# Fitting a minibinder to a MarR family regulator

The surface this binder covers joins a stretch of helix, the end of a second helix, and neighboring strands and loops. It belongs to a DNA-binding MarR family transcriptional regulator from Microbacteriaceae. The 80-residue minibinder meets it mainly with its own helices 2 and 4.

Target sequence: MTFPPVMTALAATAVDEPPLLEAVSAFAALEHQNSQVIGVLSGRLGIGKTDLRALVYLSRSPGSMPKALAEHLQLSTGATTNLIDRMEAAGLLTRVPNPDDRRSSVLELAETGVQAAHEVSVFYRHVFREAVEPHHFKVLSAAMRSIGDAIGRAAEAADQTTGG

Starting binder: LSNRNYTPEEREMIEYYEWLVDQDPYEAYIQLRLHVFKLEREEIGTEEGRRLIETLLEILDHYLPEQSRHFIRRVRERLA

Folding the sequences together gives this model.
Amino acid sequence: MTFPPVMTALAATAVDEPPLLEAVSAFAALEHQNSQVIGVLSGRLGIGKTDLRALVYLSRSPGSMPKALAEHLQLSTGATTNLIDRMEAAGLLTRVPNPDDRRSSVLELAETGVQAAHEVSVFYRHVFREAVEPHHFKVLSAAMRSIGDAIGRAAEAADQTTGG
Amino acid sequence: LSNRNYTPEEREMIEYYEWLVDQDPYEAYIQLRLHVFKLEREEIGTEEGRRLIETLLEILDHYLPEQSRHFIRRVRERLA
Repeated sequence: MTFPPVMTALAATAVDEPPLLEAVSAFAALEHQNSQVIGVLSGRLGIGKTDLRALVYLSRSPGSMPKALAEHLQLSTGATTNLIDRMEAAGLLTRVPNPDDRRSSVLELAETGVQAAHEVSVFYRHVFREAVEPHHFKVLSAAMRSIGDAIGRAAEAADQTTGG
Repeated sequence: LSNRNYTPEEREMIEYYEWLVDQDPYEAYIQLRLHVFKLEREEIGTEEGRRLIETLLEILDHYLPEQSRHFIRRVRERLA
């Protein structure tokens, strides 16, 4: 005796392919390993993990205002000010006048901060170069961007349904 | 870039950074800034050093204008 209608339909519509399940599992492992690397890199640079996240953000978003940094780090205004003060005292960044609005400041990496950002870049380039065959980088980059965008869309959609 | 005559050193520098910007503009911006900082530490008191810094700023302004506008302004203020 077989269960052809129900079991066949479930198999045809519900079963994800093993490569999809492997990719989802690999993403979770990647997230975990990268979290460990953030601890290692921040320790090596002699800064906190949140300071390292700020460094990476400012490296990619030069001229950001303190408000944008606070939003990125999900920190209060006060916590962000304390972080900026600490990083400025360590020579990693400076507050500079905003040329578009002299009443406000923007954040620029100082030389030591740019050097630290370079060390982070070199680290990840070595990791990717060792882990991935060169001819795969084009498809890898496209897939990673697509996954990142889809995660962002899904997160925004979930927030809107929760809010509504 | 500008149409001014570049020294052989400047032309090699321009060619390298044009290649790097094409390959990885994020890394190019890091390396260009570090190069400016190094020249400011080591060569700012010389005409040659100031000329090399200006060439790097021209590269930044031409290839990475939006990213670099605040950086370029601040460096030029220090050169003035």

Nothing here is measured in a lab: every structure is modelled, and every outcome is a computed judgment of the interface. Each step makes one or two swaps in the working design, the best binder so far, and is compared with it.

## The helical face and its borders

What is the call on Phe37→Arg: keep, cut or indifferent? Cut; predicted binding worsens. The binder's Phe37, on helix 2, rests against the target's Glu111 and Val114. Arginine could in principle pair with the glutamate, but the variant finds no reliable placement on the target. A flexible, charged chain probably makes a poor substitute for the flat ring.

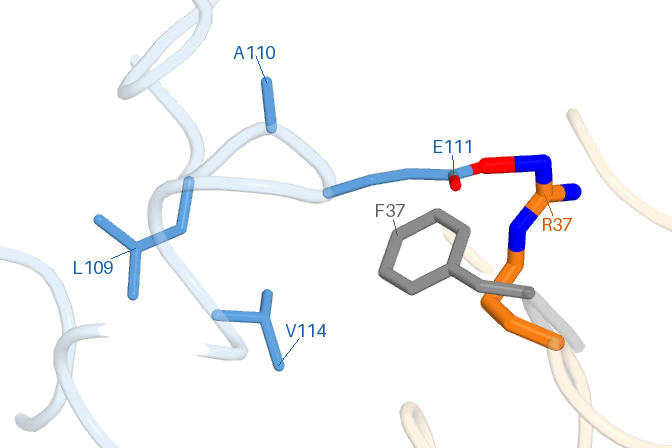
Phe37→Arg beside the target's Glu111 and Val114, with the old side chain gray, the new one orange and target residues blue. Here and below, any dashes link polar atoms that lie close in one sampled model; the description keeps to bonds found in a majority of the models.

Should Gln31→Leu with Phe37→Leu be considered a downgrade? Yes, a predicted downgrade. The binder's Gln31 only grazes the target's His118, while Phe37 has real packing to lose, and the model cannot settle the variant's position. Nonpolar character alone may not suffice at 37, though the paired swaps leave the cause open.

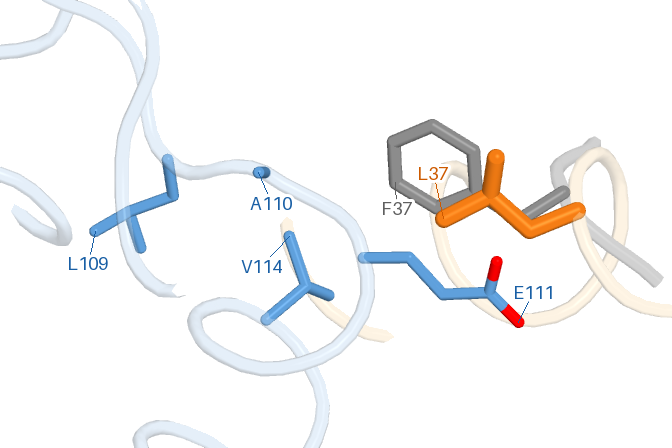
Phe37→Leu near the target's Leu109, Ala110, Glu111 and Val114.

Is Tyr26→Gln a help, a hindrance or neither? A hindrance, the model predicts. Near the start of helix 2, the binder's Tyr26 hydrogen-bonds to the target's Ser59 and lies against Ser59 and Arg60. With glutamine, no dependable complex emerges. It can still form hydrogen bonds, so the ring's shape and packing are likely what is missed.

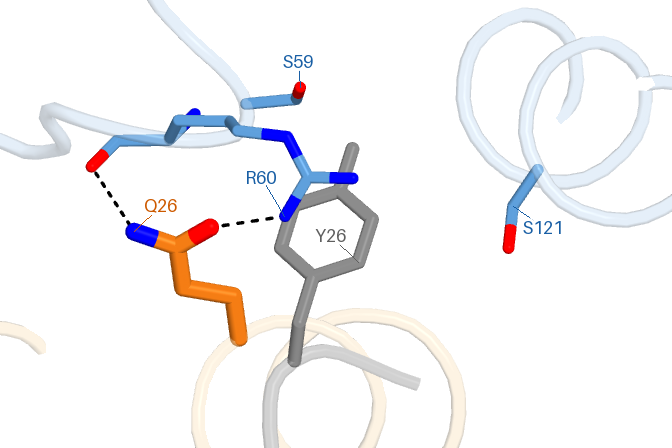
Tyr26→Gln with the target's Ser59, Arg60 and Ser121.

Does Gln31→Leu with Arg73→Gln damage binding? It doesn't; predicted binding improves, and both swaps enter the working design. The binder's Leu31 brushes the target's His118, just as glutamine does. On helix 4, Arg73 bonds to the backbone of the target's Pro97 and leans on Pro99, whereas Gln73 has no consistent partner in this model.

The binder's His70 gains packing on the target's Val96, but hydrogen bonds from Tyr26 and Glu27 disappear. These contacts don't explain the improvement, and neither swap can be credited alone.

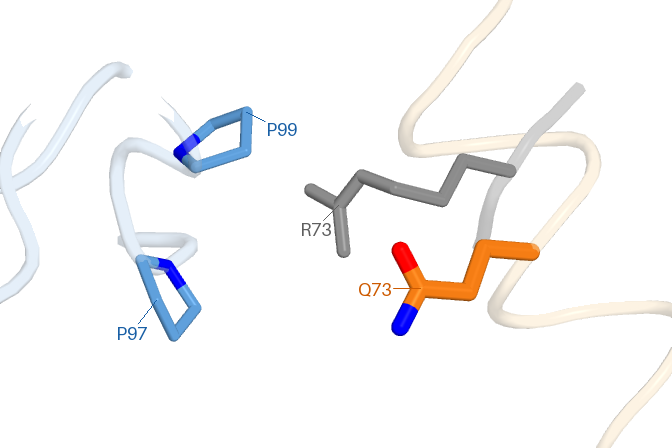
Arg73→Gln beside the target's Pro97 and Pro99.

Do we keep Ile30→Tyr with Leu34→Asn, cut it, or stay indifferent? Cut; predicted binding is far worse. These binder positions sit a turn apart on helix 2, where Ile30 covers the target's Ala117 and His118, and Leu34 covers Val114, Gln115 and His118. The variant has no trustworthy pose. A bulky ring may crowd this close fit, or a short polar amide may leave it underfilled, or both.

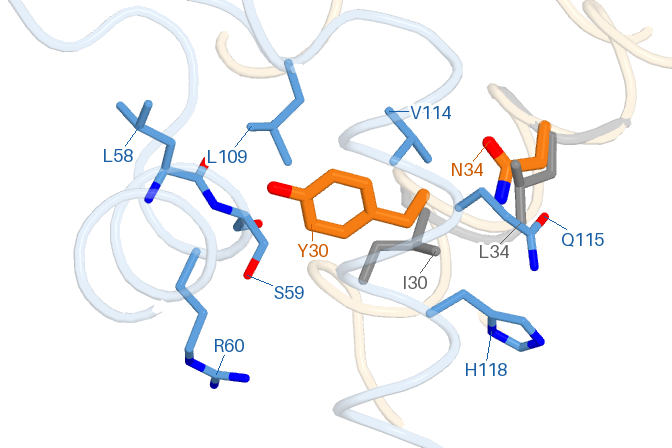
Ile30→Tyr and Leu34→Asn, laid onto the earlier design's pose, near the target's Val114, Gln115 and His118.

## Where helix 2 meets the target's strand and loop

Would Phe37→Tyr count as a downgrade from the working design? No, it is predicted to be essentially a lateral move, and it is not adopted here. The binder's new ring stays against the target's Glu111 but leaves Val114, while Arg33 gains a hydrogen bond to the backbone of the target's Leu109. Since tyrosine holds up where arginine does not, the six-membered ring seems to matter.

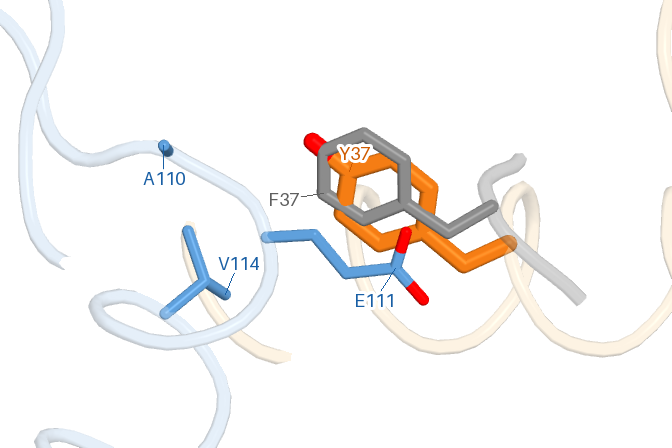
Phe37→Tyr with the target's Ala110, Glu111 and Val114.

What is the verdict on Ile30→Gln with Arg69→Tyr: help, hindrance or neither? Neither, really, in the prediction, so the working design stands. The binder's Gln30 lies on the target's Val114 instead of Ala117 and His118. On helix 4, Tyr69 gives up arginine's salt bridge to the target's Asp100.

New salt bridges link the binder's Asp24 to the target's Arg60, and the binder's Arg33 to the target's Glu108, perhaps offsetting the losses. Position 30 can evidently take a polar side chain in this combination.

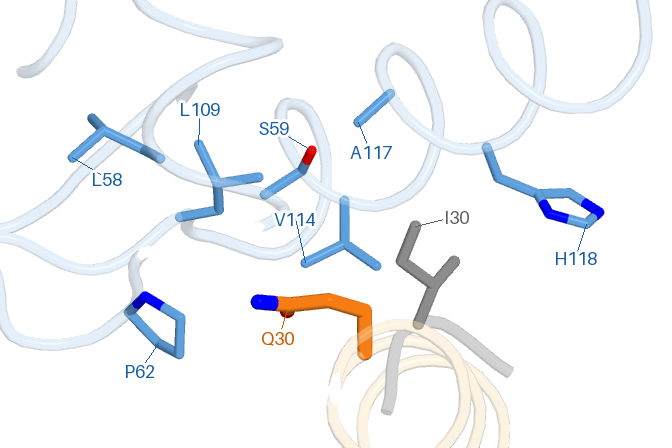
Ile30→Gln among the target's Pro62, Val114, Ala117 and His118.

Does Tyr29→Trp harm binding to the target? It doesn't; modelled binding improves, and Trp29 joins the working design. The binder's Tyr29 packs against Pro62 in a target loop. Tryptophan keeps that contact and adds a hydrogen bond to the backbone of the target's Ser59.

The binder also recovers the bonds from Tyr26 to the target's Ser59 and from Glu27 to His118, though His70 leaves the target's Val96. Proline sits well against aromatic faces, so the broader indole, with its NH donor, plausibly seats this end of the helix better.

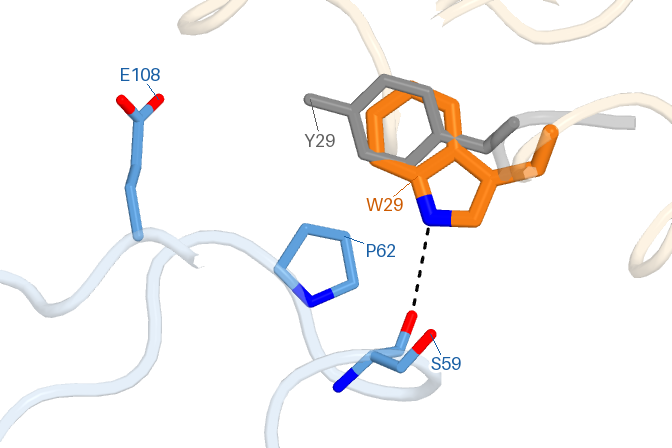
Tyr29→Trp beside the target's Ser59, Pro62 and Glu108.

## Helix 4 and the length of helix 2

Is Phe71→Leu one to keep, cut or shrug at? A shrug; predicted binding is flat, and phenylalanine stays. Either side chain on the binder's helix 4 only skims the target's Glu108. Nearby, His70 picks up the target's Val106 while Arg74 loses Val96. With so little direct contact, a ring at 71 appears unnecessary.

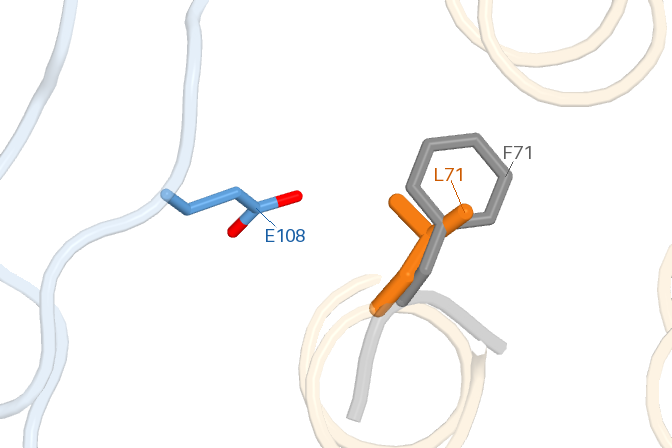
Phe71→Leu next to the target's Glu108.

Should we regard Asp24→Ser with Leu34→Phe as a downgrade? Yes, and the predicted drop is large. In the working design, Asp24, in the binder loop before helix 2, forms a salt bridge with the target's Arg125. Serine makes no lasting contact. Phe34 lies on the target's Gln115 and His118 but loses leucine's hold on Val114, and the binder's Glu27 stops bonding to His118. The lost charge, the larger ring or both could be responsible.

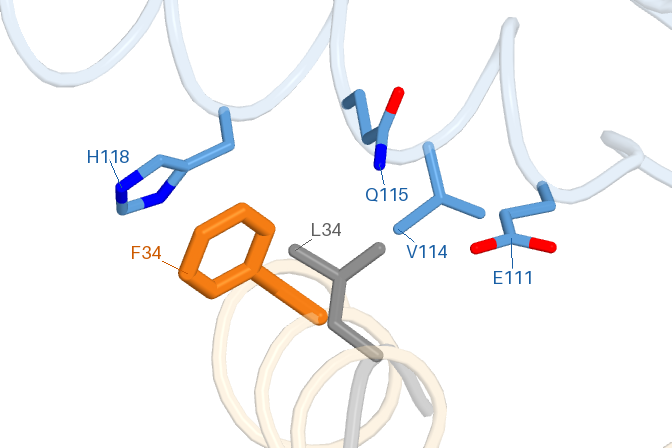
Leu34→Phe with the target's Glu111, Val114, Gln115 and His118.

Does Asp24→Glu with Phe71→Gln help, hinder or do neither? It hinders, severely by the model's estimate. The binder's longer Glu24 pairs with the target's Arg60 instead of Arg125, and Gln71 settles against the target's Pro62 and Glu108. The whole binder shifts, and both Tyr26 and Trp29 lose their hydrogen bonds to the target's Ser59. Either swap might drive the shift, but keeping a charge and adding contacts is not enough to preserve the fit.

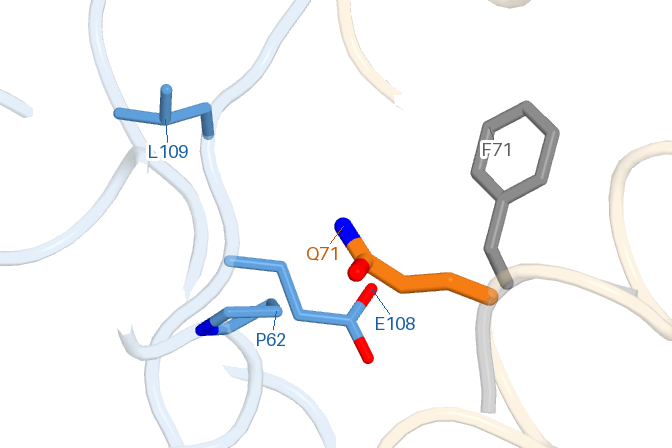
Phe71→Gln near the target's Pro62, Glu108 and Leu109.

Is binding damaged by Phe37→Tyr with Arg74→Met? It isn't; computed binding improves, and both swaps are carried forward. The binder's Tyr37 keeps the ring on the target's Ala110 and Glu111, lets go of Val114, and hydrogen-bonds to the backbone of Leu109. Met74 gives up arginine's salt bridge to the target's Glu108 but remains on Val96, a suitable partner for a nonpolar chain. The binder's His70 now covers the target's Val106 and Glu108.

Tyrosine alone makes little difference in the earlier design without Trp29, so this gain could come from methionine, the changed background or the combination.

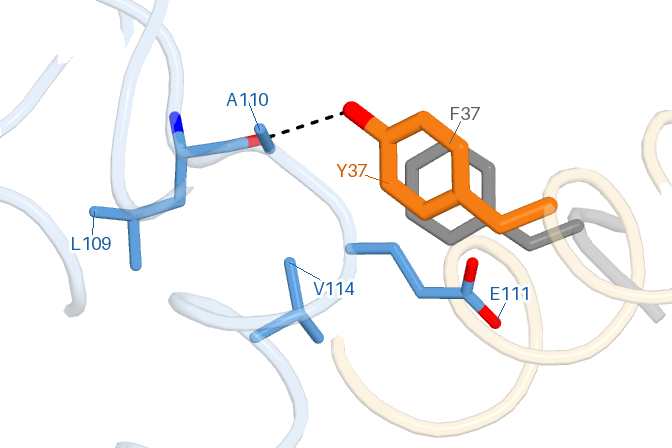
Phe37→Tyr beside the target's Leu109, Ala110, Glu111 and Val114.

What about Arg33→Met with Val36→Ala: keep, cut or indifferent? Indifferent; predicted binding is level, and neither is retained. The binder's Met33 touches the target's Val114 as arginine does, which suggests that the chain's carbon portion matters more here than its charge. Position 36 has no regular target partner with either side chain.

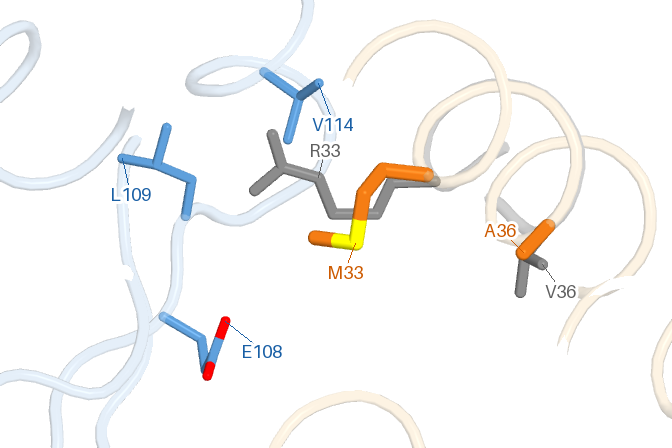
Arg33→Met and Val36→Ala, with the target's Glu108, Leu109 and Val114.

Is Glu27→Lys with Met74→Val a downgrade from the working design? Yes, a steep one in the prediction. The binder's Glu27 hydrogen-bonds to the target's His118 and pairs with Arg125, while Met74 reaches Val96. The variant cannot be placed with confidence. Lysine would bring a positive charge toward the target's arginine, making repulsion a likely contributor, but the short, branched valine may also fit poorly.

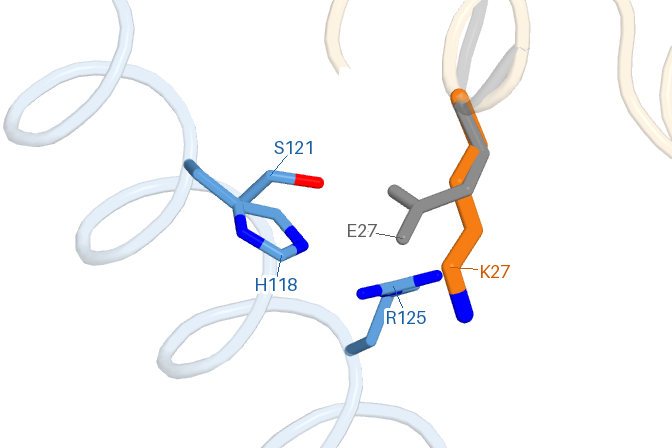
Glu27→Lys, laid onto the earlier design's pose, with the target's His118, Ser121 and Arg125.

## The Glu111 and His118 patches

How should we judge Tyr37→Phe with Met74→Gln: help, hindrance or neither? A predicted hindrance. The binder's Phe37 regains the target's Val114 but has no hydroxyl to bond to the Leu109 backbone. Gln74 still touches the target's Val96, now with a more polar chain. The binder's Gln73, which in the working design has come to contact the target's Pro97 and Pro99, loses both. The result supports the Tyr37 and Met74 pair without separating their contributions.

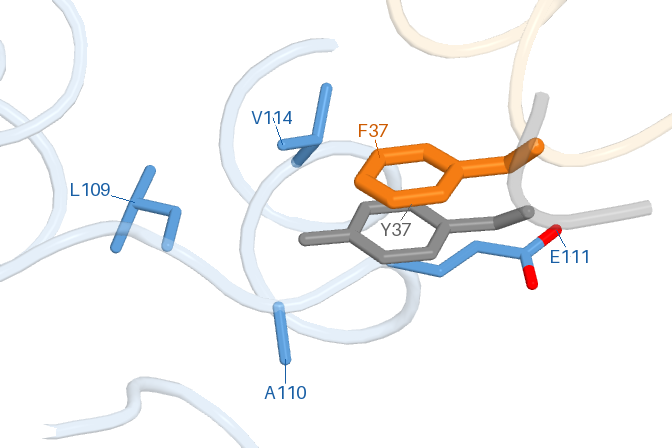
Tyr37→Phe near the target's Leu109, Ala110, Glu111 and Val114.

Does Tyr37→Trp hurt binding? It does; predicted binding suffers. The binder's indole packs against the target's Glu111 and Val114, but loses Ala110 and the backbone bond to Leu109. Farther along the helix, Tyr26 leaves the target's Ser59, and Glu27 trades the target's His118 for Ser121. The larger ring probably nudges the helix out of its preferred position.

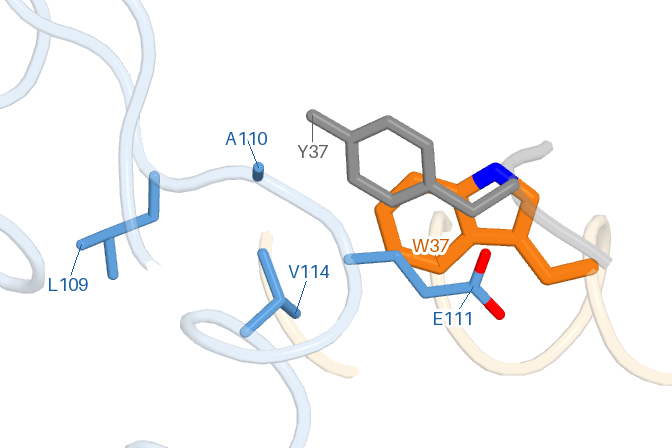
Tyr37→Trp with the target's Leu109, Ala110, Glu111 and Val114.

Where does Leu31→Lys fall: keep, cut or indifferent? Indifferent; modelled binding is about unchanged, so leucine remains. Both binder side chains only just reach the target's His118. Elsewhere, Glu27 loses its salt bridge to the target's Arg125 and Ile30 gains packing on Val114. Position 31 seems peripheral enough to accept quite different chemistry.

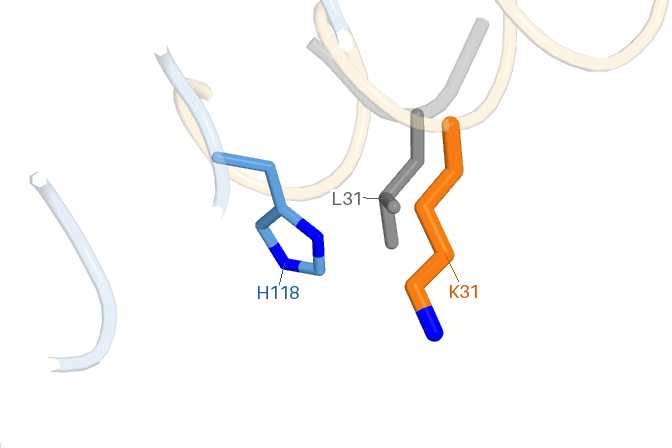
Leu31→Lys beside the target's His118.

## What this target wants

The best design overall carries Tyr29→Trp, Gln31→Leu, Phe37→Tyr, Arg73→Gln and Arg74→Met. It is predicted to bind far better than the starting design, with a confidently modelled interface.

Final binder: LSNRNYTPEEREMIEYYEWLVDQDPYEAWILLRLHVYKLEREEIGTEEGRRLIETLLEILDHYLPEQSRHFIQMVRERLA

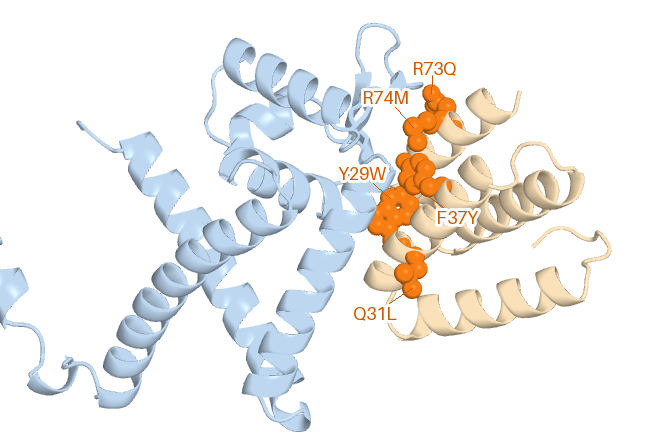
The whole final complex, with the target pale blue, the binder pale orange and the side chains that differ from the start as orange spheres.

The predictions favor three aromatic anchors on the binder's helix 2: Tyr26 against the target's Ser59 and Arg60, Trp29 against Pro62, and Tyr37 against Ala110 and Glu111. Trp29 is the clearest single gain, probably through packing, since its backbone hydrogen bond is absent from the final model. Position 37 suits a six-membered ring, with tyrosine also able to reach the target's Leu109 backbone.

They also favor keeping the binder's Leu34 over the target's Val114 and Gln115, the acidic Asp24 and Glu27 facing the target's Arg125, and the long, nonpolar Met74 on the target's Val96. That evidence comes from paired swaps and is less certain. The binder's Arg41 pairs with the target's Glu111, and its His70 covers the target's Pro99, Val106 and Glu108, though neither is varied here.

Binder positions 31, 33 and 36 look more forgiving, as do Gln30 with Tyr69, and leucine at 71. The predictions argue against glutamine at 26, against arginine, tryptophan and probably leucine at 37, and, more tentatively, against resizing Asp24 or Leu34 or reversing the charge at 27.